A proline-rich loop offers an antibody few backbone hydrogen-bond donors, and a helix that mixes aromatic rings with both kinds of charge must be covered without stranding its polar groups. This site, on an oxidoreductase-like domain-containing protein from Pseudomonadota, poses both problems. Every structure and outcome here is a computed prediction, untested by experiment.

The target: MLPSVKPSDPLTAPVRTLVDAEAAVAAIRGRLECAGLSLRPPPAPPTACCGRGCNGCVWEGYYSALGYWREDARRLLAGEG

The starting antibody Fv: VH: QVQLQESGPGLVKPSETLSLTCTVSGFSISNYYWHWVRQAPGKGLEWLGVIYGDGSTSYNTPFTSRLTISVDTSKNQFSLKLSSVTAADTAVYYCARDNYSAFDHWGQGTLVTVSS VL: EIVLTQSPDFQSVTPKEKVTITCRASQSVYHRLHWYQQKPDQSPKLLIKHASTLDSGIPSRFSGSGSGTDFTLTINSLEAEDAATYYCQQSYGYLLTFGQGTKLEIK

Predicted starting complex, target first:
């Protein structure tokens, strides 16, 4: 079976920027709403820097958490629970 | 460093409202998810509910009619109100941060006793 | 509601031995299962997130495994300070739930 997922699919496409993240979230929430499915809100992007700087661990944590949120959305949309 | 501290009355009369506040320091409450969890004496952990960064909430089923969780972003605090309490609501109440995965920071807990 | 059932409820163990605690979910939670340690009169402490990832600062003698419905927390070479109650918790469901807890005591 060939993959049913395209590189630009909001569920699986790489998210490299906040713009990508916001677009993916909006698309996924739209799909969930149309399917009548509930999922917790997505992670919020970091706002202010901590004392060590904004670019490192805080943003990696955000994108990792978004990845888990997108996984759960994909599973709900596929009917796995 | 992120710290959470519960505050509020330790004694509440039956039928009244239990009210607690969690003060968050070292981090903006507008991020992450913020939970209340309780533990009756000698018992296990019971999840009560969550407030998300956008102010929306989810409550455990037994508490949907009695529980309100709210946030005050100007004070960096979130709060719990549990109405119509009985002796069964006597417990240690914890606030906790959910880092979008698991509860990675917990308050020290505060015992609330429901008694005449 | 997703029910988490831990086993055993209580275990008395000898230092330096391997301890295994299980958590079974009533339906699949995928990898959204986490483990906490609670010592007497203390707040719970996160040990393992997403079934197998150690939280920062947790000793390597703790490990977690499993996915779906069956999960295991393992303590290799038990230390005296590991005497505590251990809880699993799932975060896949809309409503979060904890297991009933497993109390470990040192012989």
């Amino acid at each position: 079976m060939l993959p049913s997922v395209k590189p630009s699919d909001p569920l699986t496409a790489p998210v490299r920027t906040l713009v990508d993240a916001e677009a993916a979230v909006a698309a996924i929430r739209g799909r969930l709403e149309c399917a009548g499915l509930s999922l917790r809100p997505p992670p919020a992007p970091p706002t202010a820097c901590c004392g060590r700087g904004c670019n490192g661990c805080v943003w990696e944590g955000y994108y990792s958490a978004l990845g888990y949120w997108r996984e759960d959305a994909r599973r709900l949309l596929a009917g796995e629970g | 460093q992120v710290q959470l501290q519960e505050s509020g009355p330790g004694l509440v009369k039956p039928s009244e409202t239990l009210s607690l506040t969690c003060t968050v320091s070292g981090f903006s409450i507008s991020n992450y998810y913020w939970h209340w969890v309780r533990q009756a004496p000698g018992k296990g952990l019971e999840w009560l509910g969550v407030i998300y960064g956008d102010g929306s909430t989810s409550y455990n089923t037994p508490f949907t009619s009695r529980l309100t969780i709210s946030v005050d972003t100007s004070k960096n605090q979130f709060s719990l109100k549990l109405s119509s309490v009985t002796a069964a609501d006597t417990a240690v109440y914890y606030c906790a941060r959910d880092n979008y995965s698991a509860f990675d920071h917990w308050g020290q807990g505060t015992l609330v006793t429901v008694s005449s | 509601e997703i029910v988490l059932t831990q086993s055993p409820d209580f275990q008395s163990v000898t230092p330096k031995e391997k301890v295994t605690i299980t958590c079974r979910a009533s339906q699949s939670v995928y990898h959204r299962l986490h483990w906490y340690q609670q010592k007497p009169d203390q707040s719970p402490k996160l040990l393992i997130k997403h079934a197998s990832t150690l939280d920062s600062g947790i000793p390597s003698r703790f490990s977690g495994s499993g996915s779906g419905t069956d999960f295991t927390l393992t303590i290799n070479s038990l230390e005296a300070e590991d005497a505590a109650t251990y809880y699993c918790q799932q975060s896949y469901g809309y409503l979060l739930t904890f297991g009933q807890g497993t109390k470990l005591e040192i012989k």

H: and L: mark the antibody's heavy and light chains, each numbered sequentially; unprefixed residues belong to the target. Each round mutates the parent, the best design so far.

Round 1. L:Arg32 to Trp and L:His50 to Gly: keep or toss? They sit in CDR-L1 and CDR-L2, but the starting design has no reliable pose from which to read contacts.

Result: Toss; predicted binding worsens. No pose emerges to explain why.

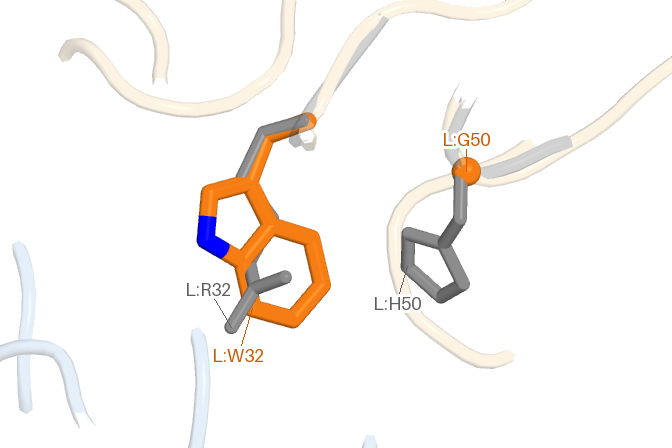
L:Arg32 to Trp and L:His50 to Gly, with old side chains gray, new ones orange, and no target residues (blue elsewhere) near enough to draw. These views use one predicted model apiece and draw its polar contacts as dashes; the text follows the consensus of the predictions, so the two can differ.

Round 2. Do H:Ser30 to Glu (CDR-H1), H:Tyr52 to Phe (CDR-H2) and L:Arg32 to Lys strengthen or weaken binding? Their original contacts are likewise unknown.

Result: They are predicted to weaken it, and placement stays uncertain.

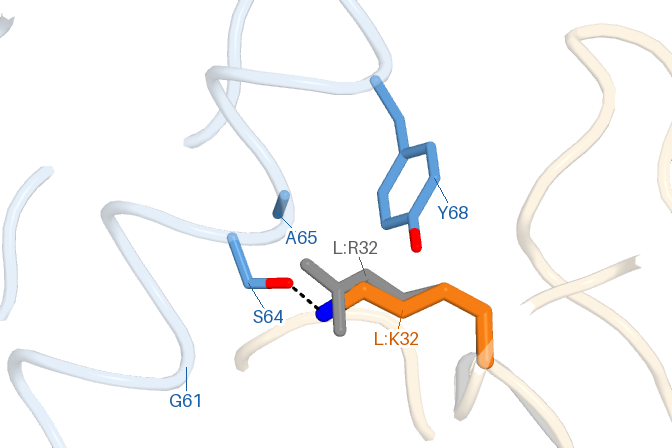
L:Arg32 to Lys, with Gly61, Ser64, Ala65 and Tyr68.

Round 3. Where does a variant removing two rings, H:Tyr33 to Ile (CDR-H1) and L:Tyr30 to Ala (CDR-L1), stand?

Result: Behind the parent in predicted binding, still without an interpretable interface.

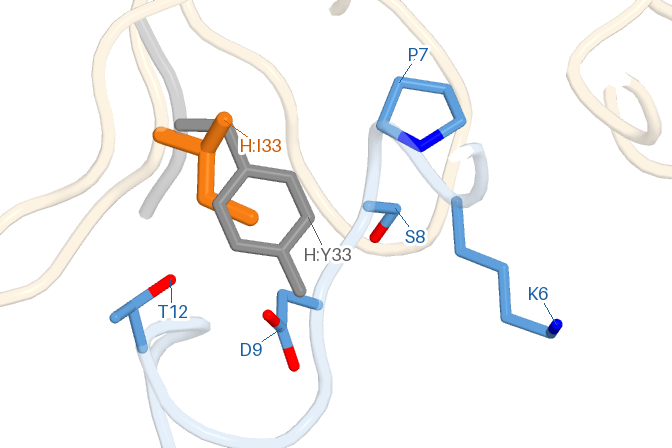
H:Tyr33 to Ile, with Lys6, Pro7, Ser8 and Asp9.

Round 4. Is L:Tyr30 to His, with L:Gly93 to Leu and L:Tyr94 to Ser in CDR-L3, worth synthesizing for tighter binding?

Result: Likely yes; predicted binding improves greatly, and this becomes the parent. A credible pose appears, with L:His30 against Arg75 and L:Leu93 against Leu76, while L:Ser94 has no consistent partner. The leucine pairing may add a hydrophobic foothold on the helix, though no single mutation can take the credit.

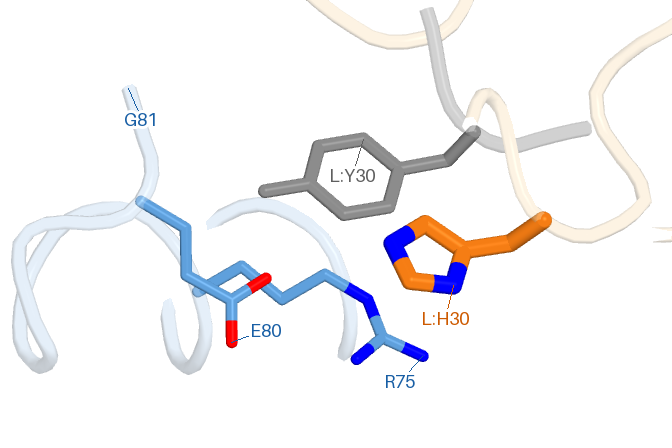
L:Tyr30 to His, with Arg75, Glu80 and Gly81.

Round 5. Do H:Ser58 to His (CDR-H2) and H:Ser101 to Tyr (CDR-H3) strengthen binding? Neither serine steadily touches the target.

Result: No, predicted binding gets far weaker, and the pose becomes unreliable. Added bulk may be responsible, but the contacts cannot say.

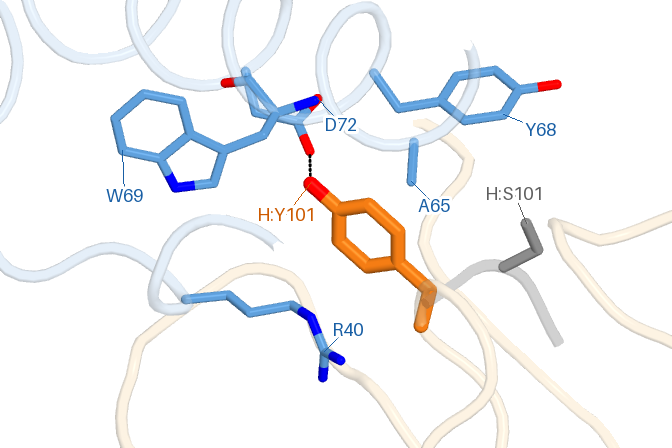
H:Ser101 to Tyr, with Arg40, Tyr68, Trp69 and Asp72.

Round 6. Are H:Tyr100 to Phe, L:Arg32 to Tyr and L:Leu93 to Met deleterious? In CDR-H3, H:Tyr100 rests on Pro43 and Ala65 and hydrogen-bonds to the Ala44 backbone. L:Arg32 lies against Tyr68 and forms a salt bridge with Asp72, though near the like-charged Arg40. L:Leu93 meets Leu76.

Result: Yes, severely, in the prediction. No dependable pose remains, plausibly because a hydrogen-bonding hydroxyl and a salt bridge go together.

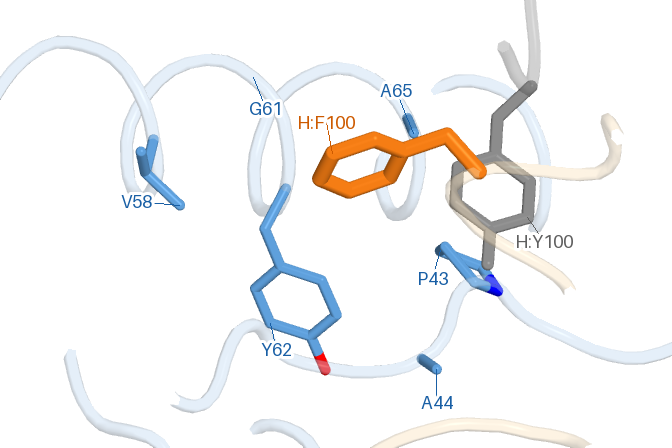
H:Tyr100 to Phe, with Pro43, Ala44 and Ala65.

Round 7. H:Tyr52 to Phe, L:His30 to Tyr and L:Arg32 to Ala: keep or toss? H:Tyr52 leans on Arg40 and Pro41, L:His30 on Arg75, and L:Arg32 engages Tyr68 and Asp72.

Result: Toss; modelled binding worsens sharply, with no clear placement. Alanine cannot pair with Asp72, which may be part of the cost.

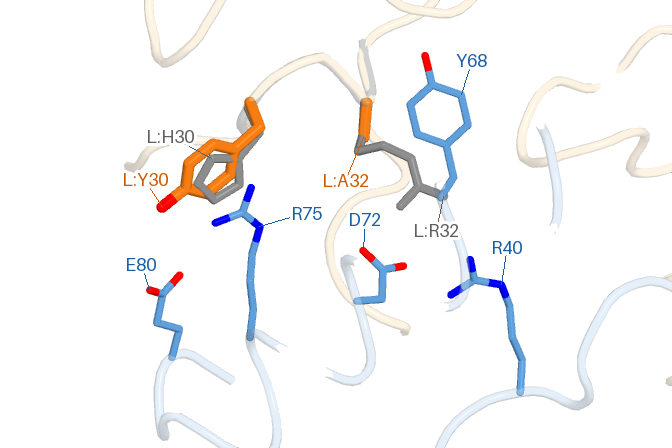
L:His30 to Tyr and L:Arg32 to Ala, with Tyr68, Asp72 and Arg75.

Round 8. Do H:Ser101 to Tyr and L:His31 to Lys (CDR-L1) strengthen or weaken binding? Neither original residue holds a lasting contact.

Result: They are predicted to weaken it. H:Tyr101 reaches Arg40, Tyr68 and Trp69, while L:Lys31 finds no partner. The antibody shifts, gaining a salt bridge from H:Asp98 to Arg40 but losing the H:Tyr100 bond to Ala44. The new contacts apparently do not repay the rearrangement.

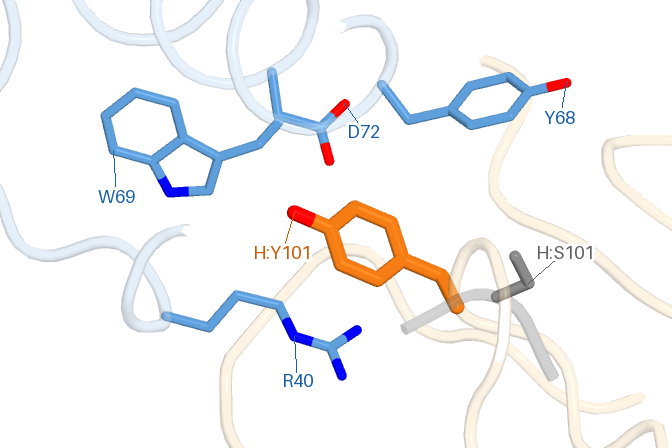
H:Ser101 to Tyr, with Arg40, Tyr68, Trp69 and Asp72.

Round 9. Where does H:Tyr33 to His with H:Ser101 to Tyr stand? Unlike the idle serine, H:Tyr33 presses on Arg40 and hydrogen-bonds to the Pro41 backbone.

Result: Behind the parent in predicted binding. H:Tyr101 packs as before and hydrogen-bonds to Asp72, but H:His33 only grazes the loop, and the pose shifts again. All three variants with H:Tyr101 lose, suggesting a large ring fits poorly there.

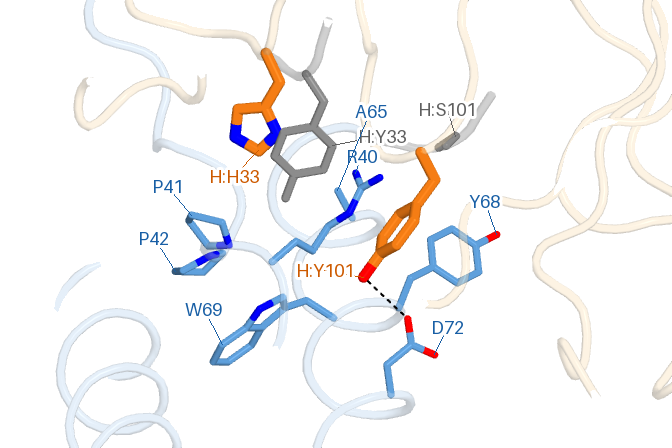
H:Tyr33 to His and H:Ser101 to Tyr, with Arg40, Pro41, Tyr68 and Asp72.

Round 10. Is H:Tyr33 to Val with H:Tyr52 to Asn worth synthesizing? Both tyrosines contact Arg40 and Pro41.

Result: No, it is expected to bind much worse. In a shifted pose, H:Val33 merely brushes Pro42 through Ala44, and H:Asn52 keeps only Pro41. The smaller side chains probably cannot cover Arg40 as the rings do.

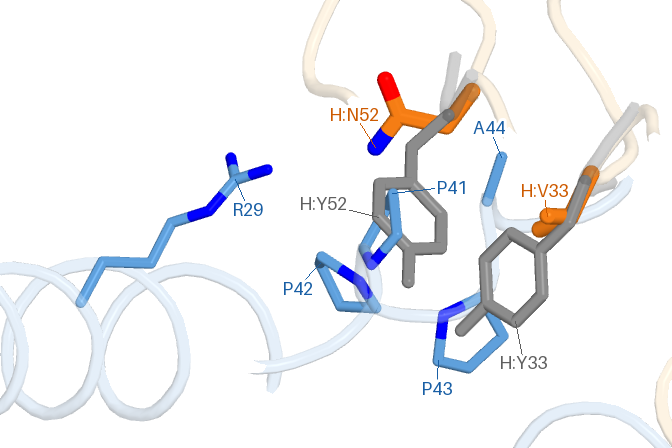
H:Tyr33 to Val and H:Tyr52 to Asn, with Arg29 and Pro41 through Ala44.

Round 11. Do L:His30 to Trp and L:Arg32 to Ile strengthen binding? The histidine touches Arg75; the arginine, Tyr68 and Asp72.

Result: No, computed binding gets much weaker, and the pose is uncertain. Isoleucine offers Asp72 no countercharge, and tryptophan may crowd Arg75.

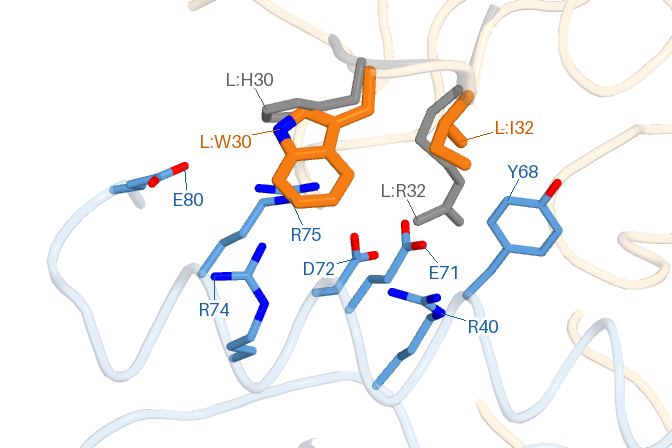
L:His30 to Trp and L:Arg32 to Ile, with Tyr68, Asp72 and Arg75.

Round 12. Are H:Asn31 to Asp, H:Tyr33 to Asn and H:Tyr100 to Phe deleterious? H:Asn31, in CDR-H1, skims Ala44, and both tyrosines hydrogen-bond to the target loop's backbone.

Result: Yes, predicted binding falls steeply, leaving no trustworthy pose. Proline-rich loops still offer carbonyl oxygens, so losing two hydroxyl donors plausibly hurts.

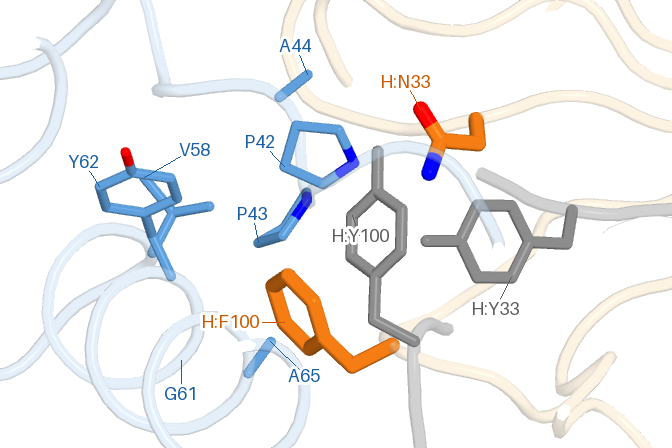
H:Tyr100 to Phe and H:Tyr33 to Asn, with Pro42, Pro43, Ala44 and Ala65.

Round 13. H:Asp54 to Glu (CDR-H2), L:His50 to Phe and L:Tyr92 to Met (CDR-L3): keep or toss? The originals sit against Pro41, Tyr68 and Arg75, respectively.

Result: Toss; predicted binding is far worse, and the antibody has no settled position. Three separate contacts change at once, obscuring the cause.

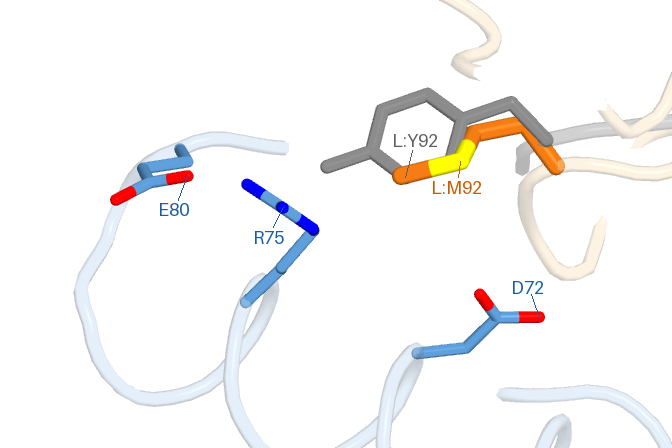
L:Tyr92 to Met, with Asp72, Arg75 and Glu80.

Round 14. Do H:Tyr52 to His and H:Tyr100 to Ile strengthen or weaken binding? The first tyrosine covers Arg40 and Pro41; the second, Pro43, Ala44 and Ala65.

Result: They are predicted to weaken it greatly, with no convincing pose. Isoleucine probably lacks the reach and hydroxyl needed to link loop and helix.

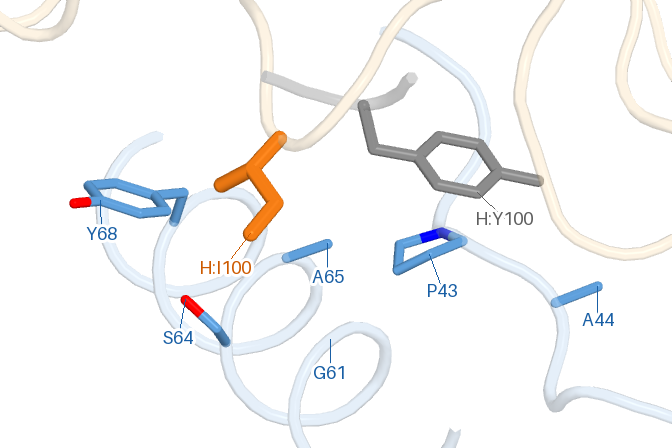
H:Tyr100 to Ile, with Pro43, Ala44, Ala65 and Tyr68.

Round 15. Where do L:Arg32 to Tyr, L:Ser91 to Phe and L:Tyr92 to Lys leave the design? The arginine pairs with Asp72, which the serine just reaches, and L:Tyr92 lies on Arg75.

Result: Behind the parent in modelled binding. L:Tyr32 keeps Tyr68 and hydrogen-bonds to Glu71, L:Lys92 bonds to the Gly81 backbone, and L:Phe91 makes no stable contact. These bonds may not compensate for the lost salt bridge.

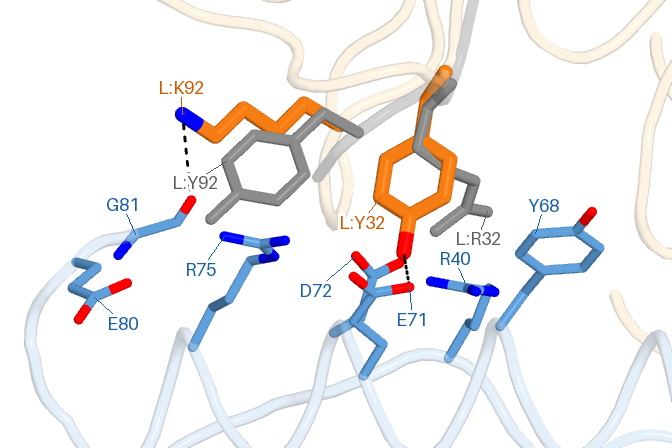
L:Arg32 to Tyr and L:Tyr92 to Lys, with Tyr68, Glu71, Asp72 and Gly81.

Round 16. Is H:Ser58 to His with H:Ala102 to Gly (CDR-H3) worth synthesizing? Neither original residue consistently meets the target.

Result: Likely yes; predicted binding improves, and this becomes the parent. Neither new residue makes steady contact, but H:Tyr33 gains Pro42 and Pro43, H:Tyr100 trades Pro43 and its Ala44 bond for Arg40, and L:Arg32 no longer sits near that arginine's charge. Glycine may let CDR-H3 resettle, although its effect is not isolated.

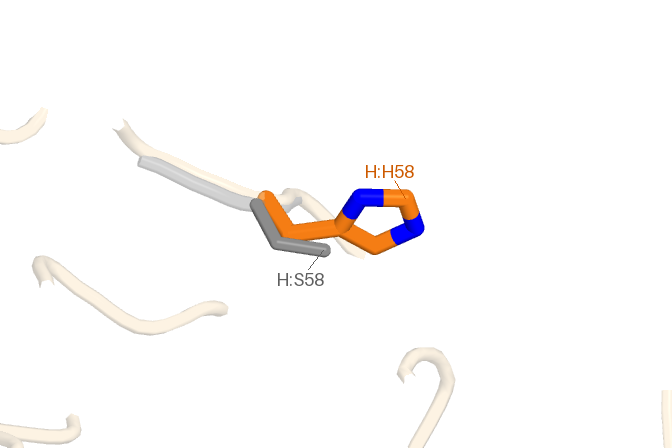
H:Ser58 to His, with no target residue near enough to draw.

Round 17. Do H:Asn99 to Trp (CDR-H3) and L:Tyr92 to His strengthen binding? H:Asn99 grazes Ala65, while L:Tyr92 now meets Asp72 and Gly81 and bonds through its backbone to Arg40.

Result: No, predicted binding stays about the same, so the parent remains. H:Trp99 covers Pro43, Gly61, Tyr62 and Ala65, and L:His92 bonds to the Gly81 backbone, but H:Tyr33 loses Pro42 and Pro43. Gains and losses may cancel.

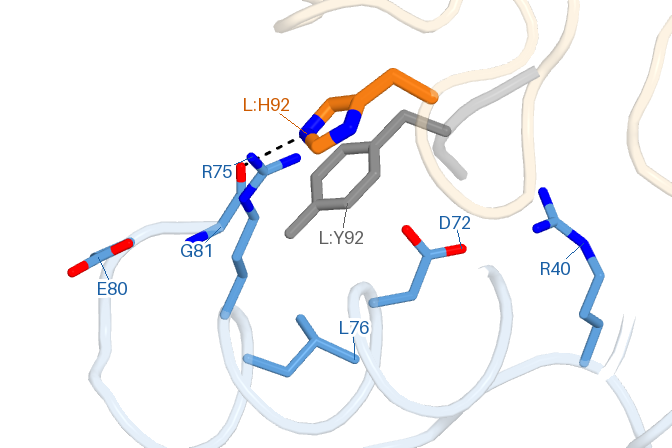
L:Tyr92 to His, with Arg40, Asp72, Arg75 and Gly81.

The best design comes from round 16 and carries L:Tyr30 to His, L:Gly93 to Leu, L:Tyr94 to Ser, H:Ser58 to His and H:Ala102 to Gly. Its predicted binding is far better than the start's, with moderate confidence in the interface.

Its sequence: VH: QVQLQESGPGLVKPSETLSLTCTVSGFSISNYYWHWVRQAPGKGLEWLGVIYGDGSTHYNTPFTSRLTISVDTSKNQFSLKLSSVTAADTAVYYCARDNYSGFDHWGQGTLVTVSS VL: EIVLTQSPDFQSVTPKEKVTITCRASQSVHHRLHWYQQKPDQSPKLLIKHASTLDSGIPSRFSGSGSGTDFTLTINSLEAEDAATYYCQQSYLSLLTFGQGTKLEIK

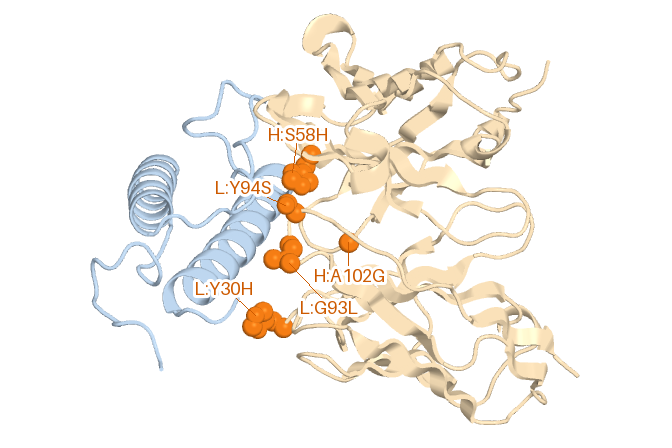
The final complex, target pale blue and antibody pale orange, with mutated side chains as orange spheres.

What does this target want? The predictions favor tyrosines around Arg40 and the proline loop: H:Tyr33 and H:Tyr52 lay rings against it, H:Tyr33 also bonds to its backbone, and H:Tyr100 hydrogen-bonds to Arg40 and Asp72 while covering Ala65, Tyr68 and Trp69. The backbone of L:Ser91 through L:Leu93 also holds Arg40. Along the helix, they favor positive L:Arg32 opposite Glu71 and Asp72, with compact polar rings at L:His30 beside Arg75 and Glu80 and at L:His50 beside Tyr68.

They disfavor shrinking those tyrosines or removing their hydroxyls, neutralizing L:Arg32, and replacing H:Ser101 with a bulky ring, even when it adds contacts. Because every round combines mutations, each preference remains an inference.